# A nanobody against a halobacterial helix-turn-helix protein

The target is a helix-turn-helix domain-containing protein from Halobacteria, or possibly one domain of it: MSVEVDPAEVLGLLYDEYARSILMRTSSKPMSADQLADACDASISTVYRRVDELEELGLIHGEEQYDPNGDHYRTFEAVVDHVGIDIEDGDLSVTMSRSENRADRFTRAWENLREDE

The starting binder is a nanobody (VHH): QVQLVESGGGLVQPGGSLRLSCAASGISFRIKNAGWYRQAPGKQRELVARSYKSGFTIYADSVKGRFTISRDNDKSTVYLQMNSLKPEDTAVYYCNILVRPPGEEQSTDSWGQGTQVTVSS

Structure prediction before any mutation:
């Protein structure tokens, strides 16, 4: 799936180094906010704010998990692997997509999200 | 507090269609990210579809091409159009919206009570 998005929202978020780090680290496996805070050397509060922004725009997907003690926590995994920027005819546009064969793209991402939880 | 009310479930024959609705009330807000989950007897809850503010959507492989998520932000309502229903689609369907309560650092899922969908002859 490819979708055109508000350039200011997406590019502004990707300018932030923590948002980029979170996106990159969650591209290979689901991670919790605590794991991301450790990996990004960031406060937990910074991670929560960034994952909220990333998830609102659809760059990552969050899913609730239960640990063996019944506590709830969320894990996050990137669902977008391509951000395109086009500058043409006086316009700037930004698109988001998840590319593998375009016909099968979401099938693979969907399966990985569900199974990795 | 947000209150989610699902409707539109029921009994249908294989190949039939249903349209689920999820109305959000209690606190006036625009729907940001919304989704549908389902849980069949004896199975874990699974994501069916999710709609993001950006317009990006994701679907479970098992429903791709048959189900469509949509929303009406003015009515604070999320829909799931289900076509070509199969017996394996039988489940309780839950609406889900991501919210961050005032003063909280984490966003949490808000859930409806569910609506039963049964597909059988």

The site combines an acidic helical face (target Tyr48, Asp52, Glu55, Glu56 and Leu57), a strand bearing His61, Glu63 and Glu64, and a nonpolar patch of Met1, Val3 and Val80. The binder's CDR2 spans the helix end and the patch, while CDR3 meets the helix and strand. Numbering is sequential along each chain and follows no antibody scheme.

All structures and outcomes are computed rather than measured, with changes in binding read from how a structure prediction model rates each variant's interface. Each step makes replacements in the parent, the best design so far.

## Step 1: p.Ser54Trp and p.Phe56Asp

Binder Ser54, which hydrogen-bonds to the backbone of target Leu57, becomes tryptophan. Binder Phe56, which lies on the nonpolar patch, becomes aspartate. The variant is a far poorer predicted binder and cannot be placed reliably. A charge on the patch and bulk beside the helix end are both plausible causes.

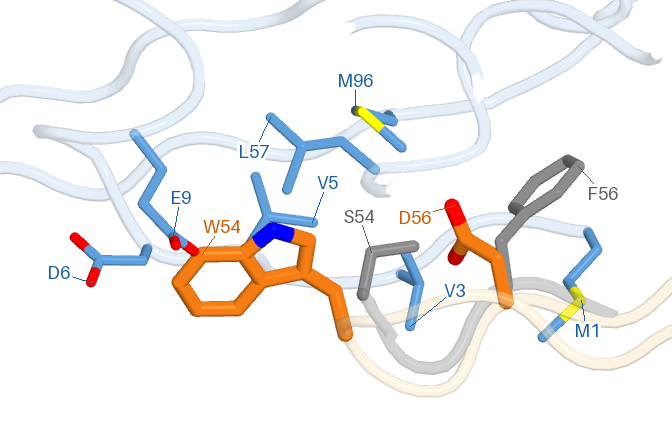
Replacements p.Phe56Asp and p.Ser54Trp are overlaid on the parent's pose, with old side chains gray, new ones orange, and target residues, including Met1, Val3 and Leu57, blue. Dashes in these pictures mark polar contacts in a single prediction; some don't hold up in repeat predictions, and the text doesn't count them.

## Step 2: p.Tyr52Trp, p.Phe56Tyr and p.Ser107Thr

These replacements enlarge binder Phe56 on the patch, Tyr52, which touches target Glu55 and Gly58 and hydrogen-bonds to His61, and binder Ser107, which hydrogen-bonds to target Asp52. Predicted binding is much weaker, and no dependable complex emerges. Each change is chemically conservative, so at least one position seems to need a close fit.

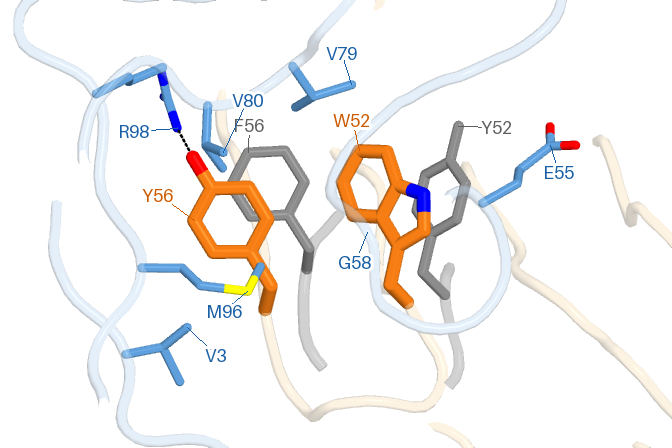
Replacements p.Phe56Tyr and p.Tyr52Trp appear with target Val3, Glu55, Gly58 and Val80.

## Step 3: p.Thr57Asn, p.Ile58Leu and p.Gln106Arg

In the parent, Thr57 touches target Met1, Ile58 touches target His61, and Gln106 hydrogen-bonds to target Tyr48. The variant is predicted to bind about as tightly, and the parent stays. Binder Asn57 loses steady contact, Leu58 adds target Arg98 and Phe106, and binder Arg106 preserves the bond to target Tyr48. Gains and losses may cancel.

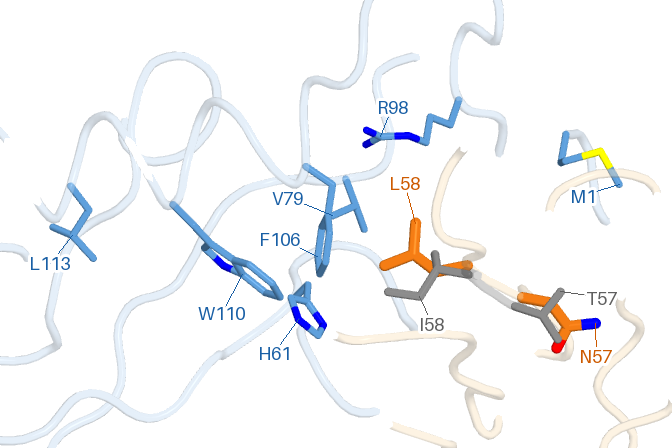
Target Met1, His61, Arg98 and Phe106 are drawn with p.Ile58Leu and p.Thr57Asn.

## Step 4: p.Asn33Ser, p.Thr57Phe and p.Tyr59Leu

Binder Asn33 hydrogen-bonds to the backbone of target Glu55 and touches Glu56. Binder Thr57 meets target Met1, while binder Tyr59 has no regular partner. The result is a better predicted binder and becomes the parent.

The pose shifts, and of the new residues only Phe57 keeps a steady contact, with target Met1. An aromatic ring probably suits methionine better than a small polar side chain does, though the three effects cannot be separated.

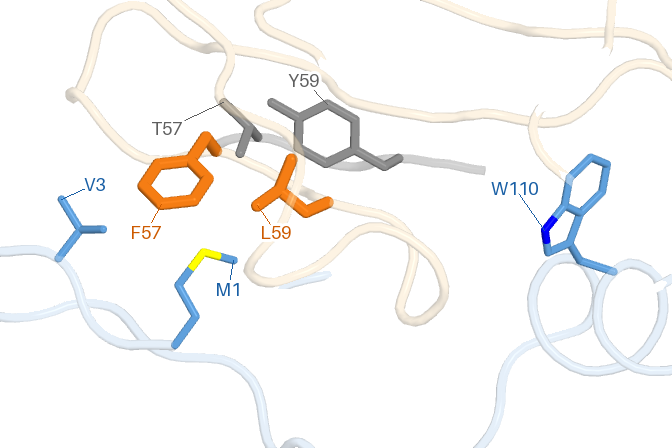
Replacements p.Thr57Phe and p.Tyr59Leu are shown with target Met1, Val3 and Trp110.

## Step 5: p.Ser54Ile, p.Gln106Ala and p.Ser107Arg

The three outgoing residues hydrogen-bond to the target's Leu57 backbone, Tyr48 and Asp52, respectively. The variant is predicted to bind far more weakly, with its position unresolved. Isoleucine and alanine side chains cannot form hydrogen bonds, and arginine may be too long to stand in for serine.

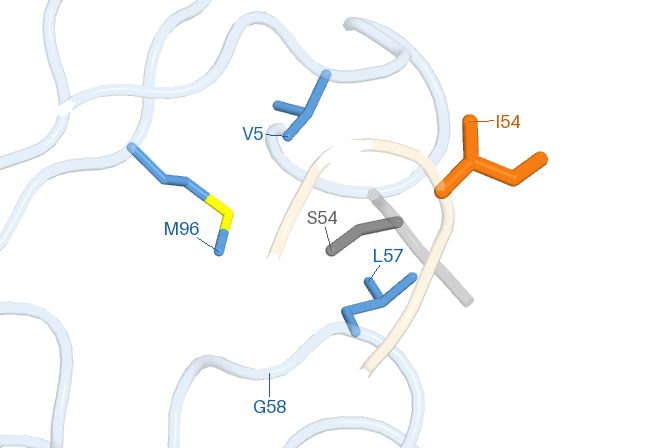
Replacement p.Ser54Ile is overlaid on the parent's pose beside target Val5 and Leu57.

## Step 6: p.Arg50Tyr, p.Glu105Thr and p.Asp109Glu

In the parent, Arg50 grazes target His61, Glu105 hydrogen-bonds to target Ser45, and Asp109 forms a salt bridge with target Arg74, near the like-charged Glu64. This combination is a poorer predicted binder and is dropped.

In a shifted pose, binder Tyr50 rests against target His61, and binder Glu109 keeps both the bridge and the acidic neighbour. Binder Thr105 makes no lasting contact, and Lys32 loses a salt bridge to target Glu56. These polar losses may outweigh the new packing.

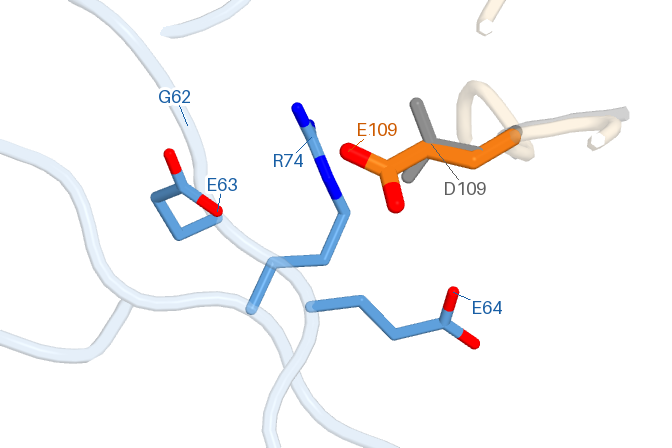
Replacement p.Asp109Glu appears with target Glu63, Glu64 and Arg74.

## Step 7: p.Tyr52Trp, p.Gly55Val and p.Ile58Leu

The parent's Tyr52 bonds to target His61, its Gly55 brushes target Val3, and its Ile58 meets target Val79. Predicted binding falls sharply, leaving no trustworthy structure. Leucine at 58 is tolerated in step 3, so suspicion falls on the larger ring at 52 or the branched side chain at 55.

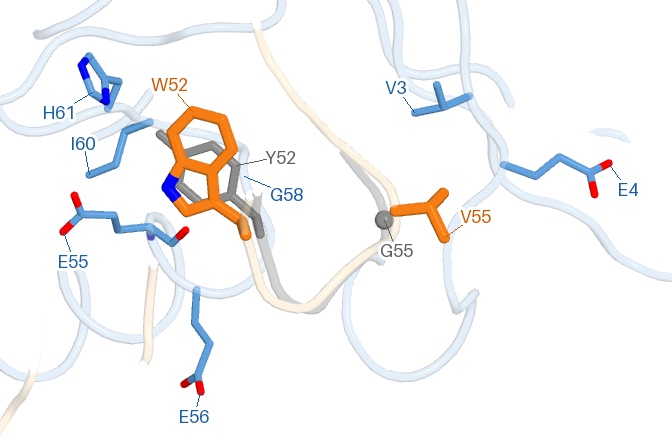
Target Val3, Glu55, Gly58 and His61 accompany p.Tyr52Trp and p.Gly55Val.

## Step 8: p.Tyr52Val, p.Ser54Arg and p.Phe57His

Binder Tyr52 and Ser54 supply hydrogen bonds to target His61 and Leu57, and binder Phe57 covers target Met1. A much poorer predicted binder results, with no settled orientation. Valine lacks tyrosine's reach and hydroxyl, while arginine may crowd the helix end despite its complementary charge.

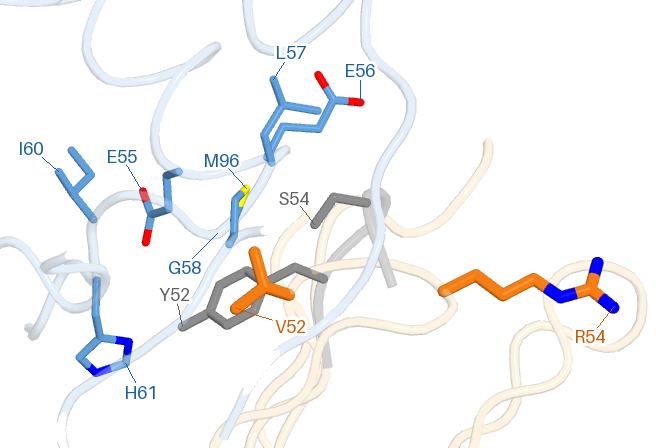
Replacements p.Ser54Arg and p.Tyr52Val are overlaid on the parent's pose near target Glu55, Leu57 and His61.

## Step 9: p.Ser28Thr, p.Phe57Pro and p.Gln106Pro

Binder Ser28 has no consistent partner, whereas Phe57 and Gln106 engage target Met1 and Tyr48. The variant is expected to bind far more weakly, and its contacts are uncertain. The prolines remove two contacting side chains and restrict the backbone, which could distort either loop.

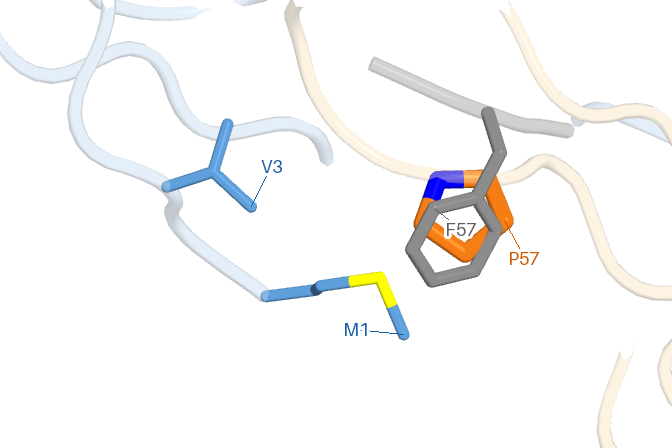
Replacement p.Phe57Pro is shown with target Met1 and Val3.

## Step 10: p.Lys32Leu, p.Arg50Ile and p.Gln106Arg

Binder Lys32 forms salt bridges with target Asp52 and Glu56. Binder Arg50 only skims target His61, and binder Gln106 bonds to target Tyr48. The variant is predicted to bind more tightly, and all three replacements pass to the new parent.

As the pose shifts, Leu32 lies against the same two acids, Ile50 settles on target His61, and Arg106 retains the bond to target Tyr48. Binder Lys53 loses its salt bridge to target Glu56, and binder Ser107 its bond to target Asp52. Better packing may compensate, since exposed salt bridges often contribute little in water.

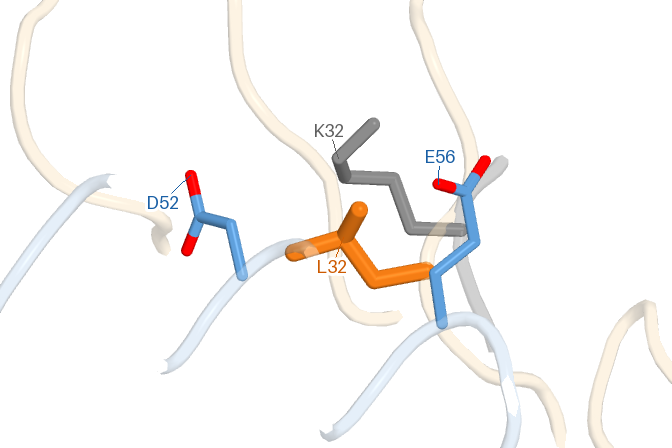
Target Asp52 and Glu56 are drawn with p.Lys32Leu.

## Step 11: p.Gly55Ile, p.Ile58Leu and p.Leu59Glu

The parent's Gly55 borders target Val3, its Ile58 contacts target His61 and Val79, and its Leu59 just reaches target Arg98 and Ala103. The variant is a far poorer predicted binder without a reliable pose. As in step 7, position 55 may need glycine's small size or backbone freedom, although the new charge could also matter.

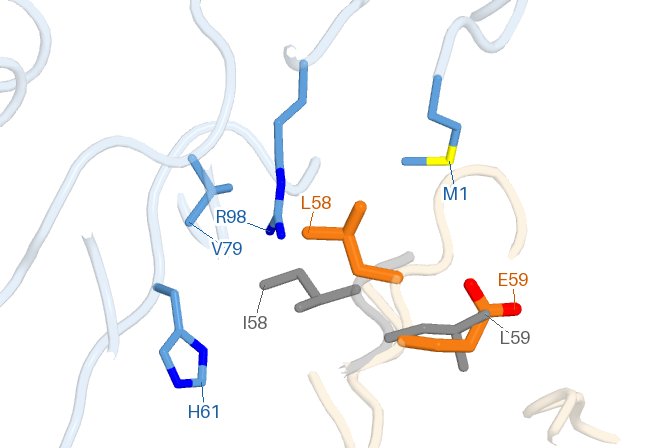
Replacements p.Ile58Leu and p.Leu59Glu are overlaid on the parent's pose with target His61, Val79 and Arg98.

## Step 12: p.Lys53Ile, p.Gly55His and p.Phe57Ile

Binder Lys53 pairs with target Glu9 and shares a backbone hydrogen bond with target Glu56. Binder Gly55 and Phe57 adjoin the nonpolar patch. Modelled binding is much weaker, and the arrangement is unclear. Isoleucine cannot keep the salt bridge, and histidine may crowd the space that glycine leaves open.

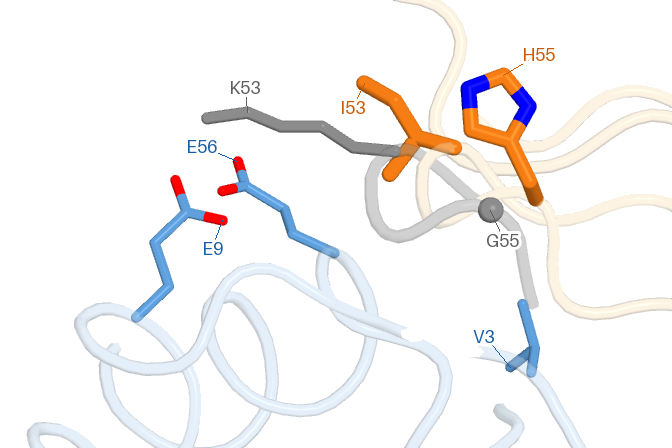
Replacements p.Lys53Ile and p.Gly55His appear with target Val3, Glu9 and Glu56.

## Step 13: p.Ile50Pro, p.Tyr52Asp and p.Leu59Gly

Binder Ile50 and Tyr52 both contact target His61, while binder Leu59 sits at the interface's edge. The variant is predicted to bind much more weakly and finds no convincing placement. Aspartate would face target Glu55 with a like charge, and proline and glycine may destabilize the strands supporting CDR2.

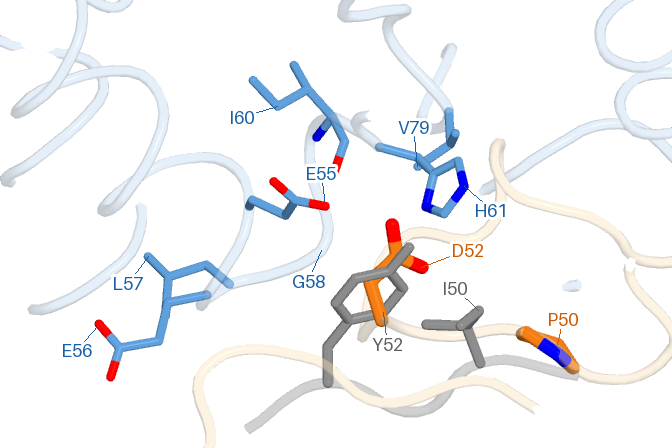
Replacements p.Tyr52Asp and p.Ile50Pro are overlaid on the parent's pose beside target Glu55 and His61.

## Step 14: p.Gly55Ser, p.Phe57Trp and p.Ile58Tyr

All three binder residues grow: Gly55 beside target Val3, Phe57 on target Met1, and Ile58 against target His61 and Val79. Predicted binding drops steeply. There is no dependable structure to explain it, but the added volume may keep CDR2 from seating.

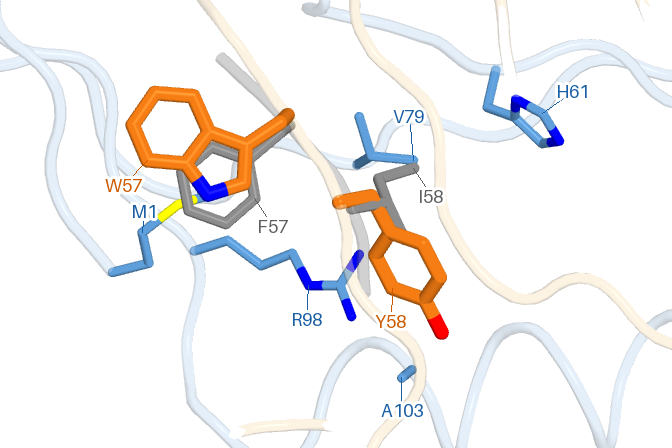
Replacements p.Ile58Tyr and p.Phe57Trp are overlaid on the parent's pose with target Met1, His61 and Val79.

## Step 15: p.Ser54Thr, p.Phe57Trp and p.Arg106Asn

Binder Ser54 and Arg106 hydrogen-bond to target Leu57 and Tyr48, and binder Phe57 touches target Met1. This variant is a much poorer predicted binder.

Its Thr54 nevertheless keeps the backbone bond, and Trp57 reaches target Met1 and Ala109. Binder Asn106 touches target Tyr48 without bonding to it, while binder Lys53 and Ser107 regain the interactions lost in step 10. The contacts do not explain so large a decline.

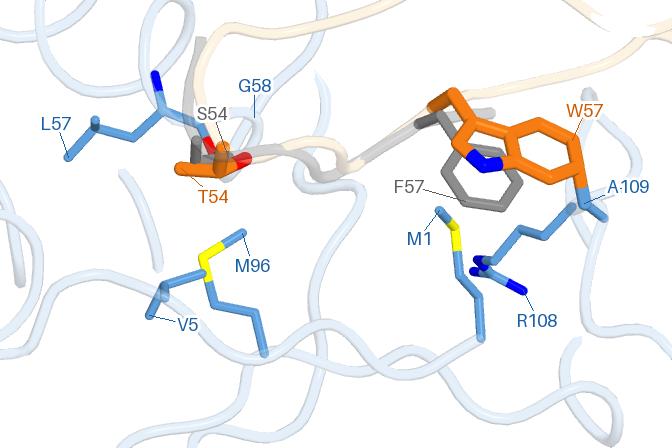
Target Met1, Val5, Leu57 and Ala109 are shown with p.Ser54Thr and p.Phe57Trp.

## Step 16: p.Lys53Arg, p.Arg106Lys and p.Ser107Glu

The parent's Lys53 bridges to target Glu9, its Arg106 bonds to target Tyr48, and its Ser107 lightly contacts target Asp52 and Arg74. The variant is predicted to bind far more weakly, in no well-defined pose. Glutamate may be repelled by target Asp52, and exchanging lysine and arginine preserves charge but alters bonding geometry.

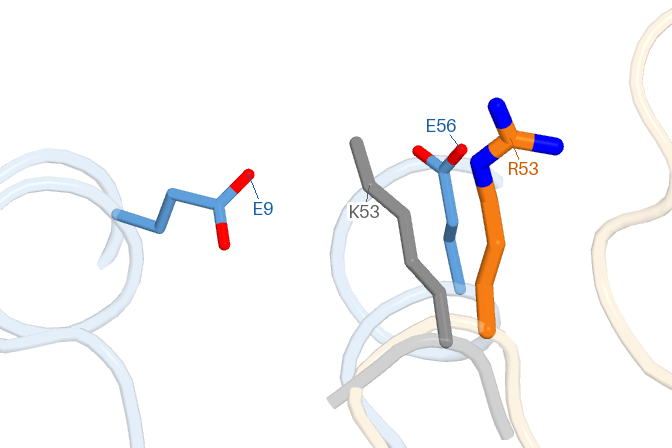
Replacement p.Lys53Arg is overlaid on the parent's pose near target Glu9 and Glu56.

## Step 17: p.Phe56Glu, p.Glu105Tyr and p.Ser107His

Binder Phe56 nestles among target Met1, Val3, Gly58, Val80 and Met96 through Arg98. Binder Glu105 meets target Ser45 and Tyr48, and binder Ser107 lies near target Asp52. The result is a far poorer predicted binder whose placement is uncertain. As in step 1, putting a carboxylate in largely nonpolar surroundings is a likely cost.

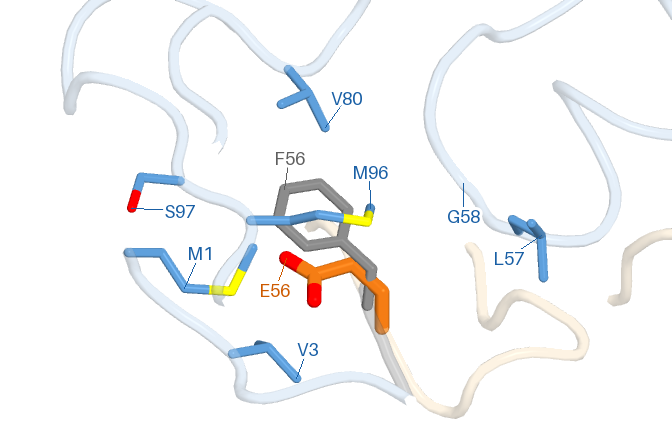
Replacement p.Phe56Glu is overlaid on the parent's pose among target Met1, Val3, Val80 and Met96.

## Step 18: p.Leu98Gly and p.Pro102Glu

Binder Leu98 rests against target Glu55, while binder Pro102 has no steady partner. The variant is predicted to bind more tightly, and both replacements are kept.

Neither new residue holds a target contact. Elsewhere, binder Ser107 and Thr108 gain hydrogen bonds to target Arg74 and Glu64, and binder Leu32 reaches target Glu55. Binder Tyr37 and Glu105 lose touch with target Glu63 and Ser45. The benefit seems indirect, perhaps because a freer CDR3 backbone settles better against the target's strands.

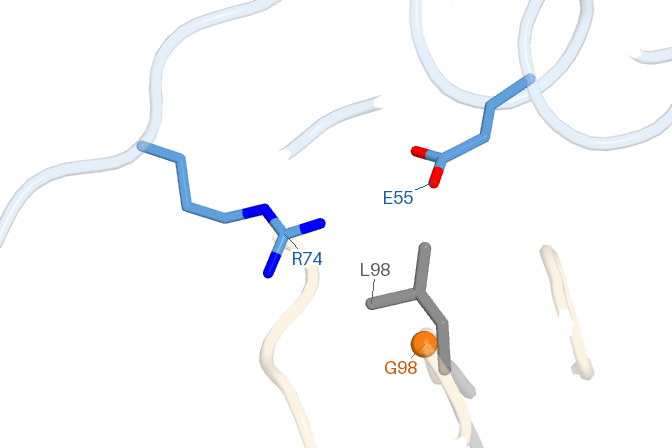
Replacement p.Leu98Gly appears with target Glu55 and Arg74.

## The resulting design

The best design overall comes from step 18: QVQLVESGGGLVQPGGSLRLSCAASGISFRILSAGWYRQAPGKQRELVAISYKSGFFILADSVKGRFTISRDNDKSTVYLQMNSLKPEDTAVYYCNIGVRPEGEERSTDSWGQGTQVTVSS

It carries p.Lys32Leu, p.Asn33Ser, p.Arg50Ile, p.Thr57Phe, p.Tyr59Leu, p.Leu98Gly, p.Pro102Glu and p.Gln106Arg. It is a far better predicted binder than the starting nanobody, with a confidently modelled interface.

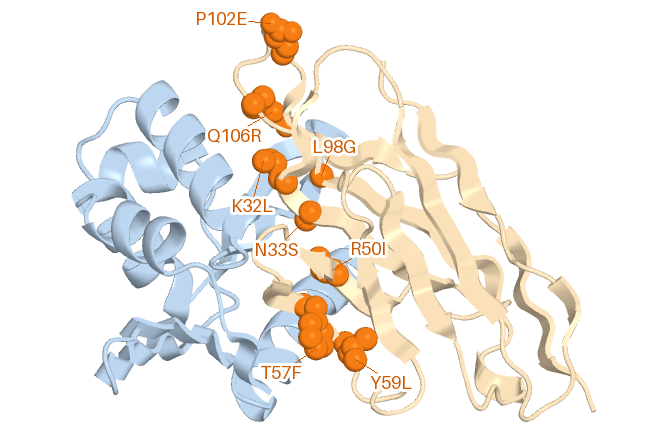
The whole final complex shows the target in pale blue, the binder in pale orange, and side chains that differ from the start as orange spheres.

## What this target wants from a binder

Every step changes several residues, so preferences at single positions are inferences. The predictions favor keeping the CDR2 core: Tyr52 bonded to target His61, Lys53 paired with target Glu9, Ser54 bonded to the target's Leu57 backbone, glycine at 55, and Phe56 on the nonpolar patch. Around it they favor hydrophobic side chains, with Ile50 on target His61, Phe57 on target Met1 and Val3, and Ile58 on target Val79.

Along the acidic helix, the favored design mixes packing with charge pairing. Binder Leu32 lies against the helix, Arg30 and Arg100 bridge to target Glu56 and Asp52, and binder Arg106 meets target Tyr48. Binder Ser107, Thr108 and Asp109 offer short polar groups to target Arg74 and Glu64, possibly helped by flexibility in CDR3. The binder's framework residues Tyr37, Arg45 and Leu47 cover target Trp110 and Phe106.

The predictions argue against acids at binder positions 52 and 56, larger residues at 54, 55 and 107, and prolines at contacting positions. Even conservative replacements in the CDR2 core appear only in much poorer predicted binders, whereas every gain comes from changes outside it.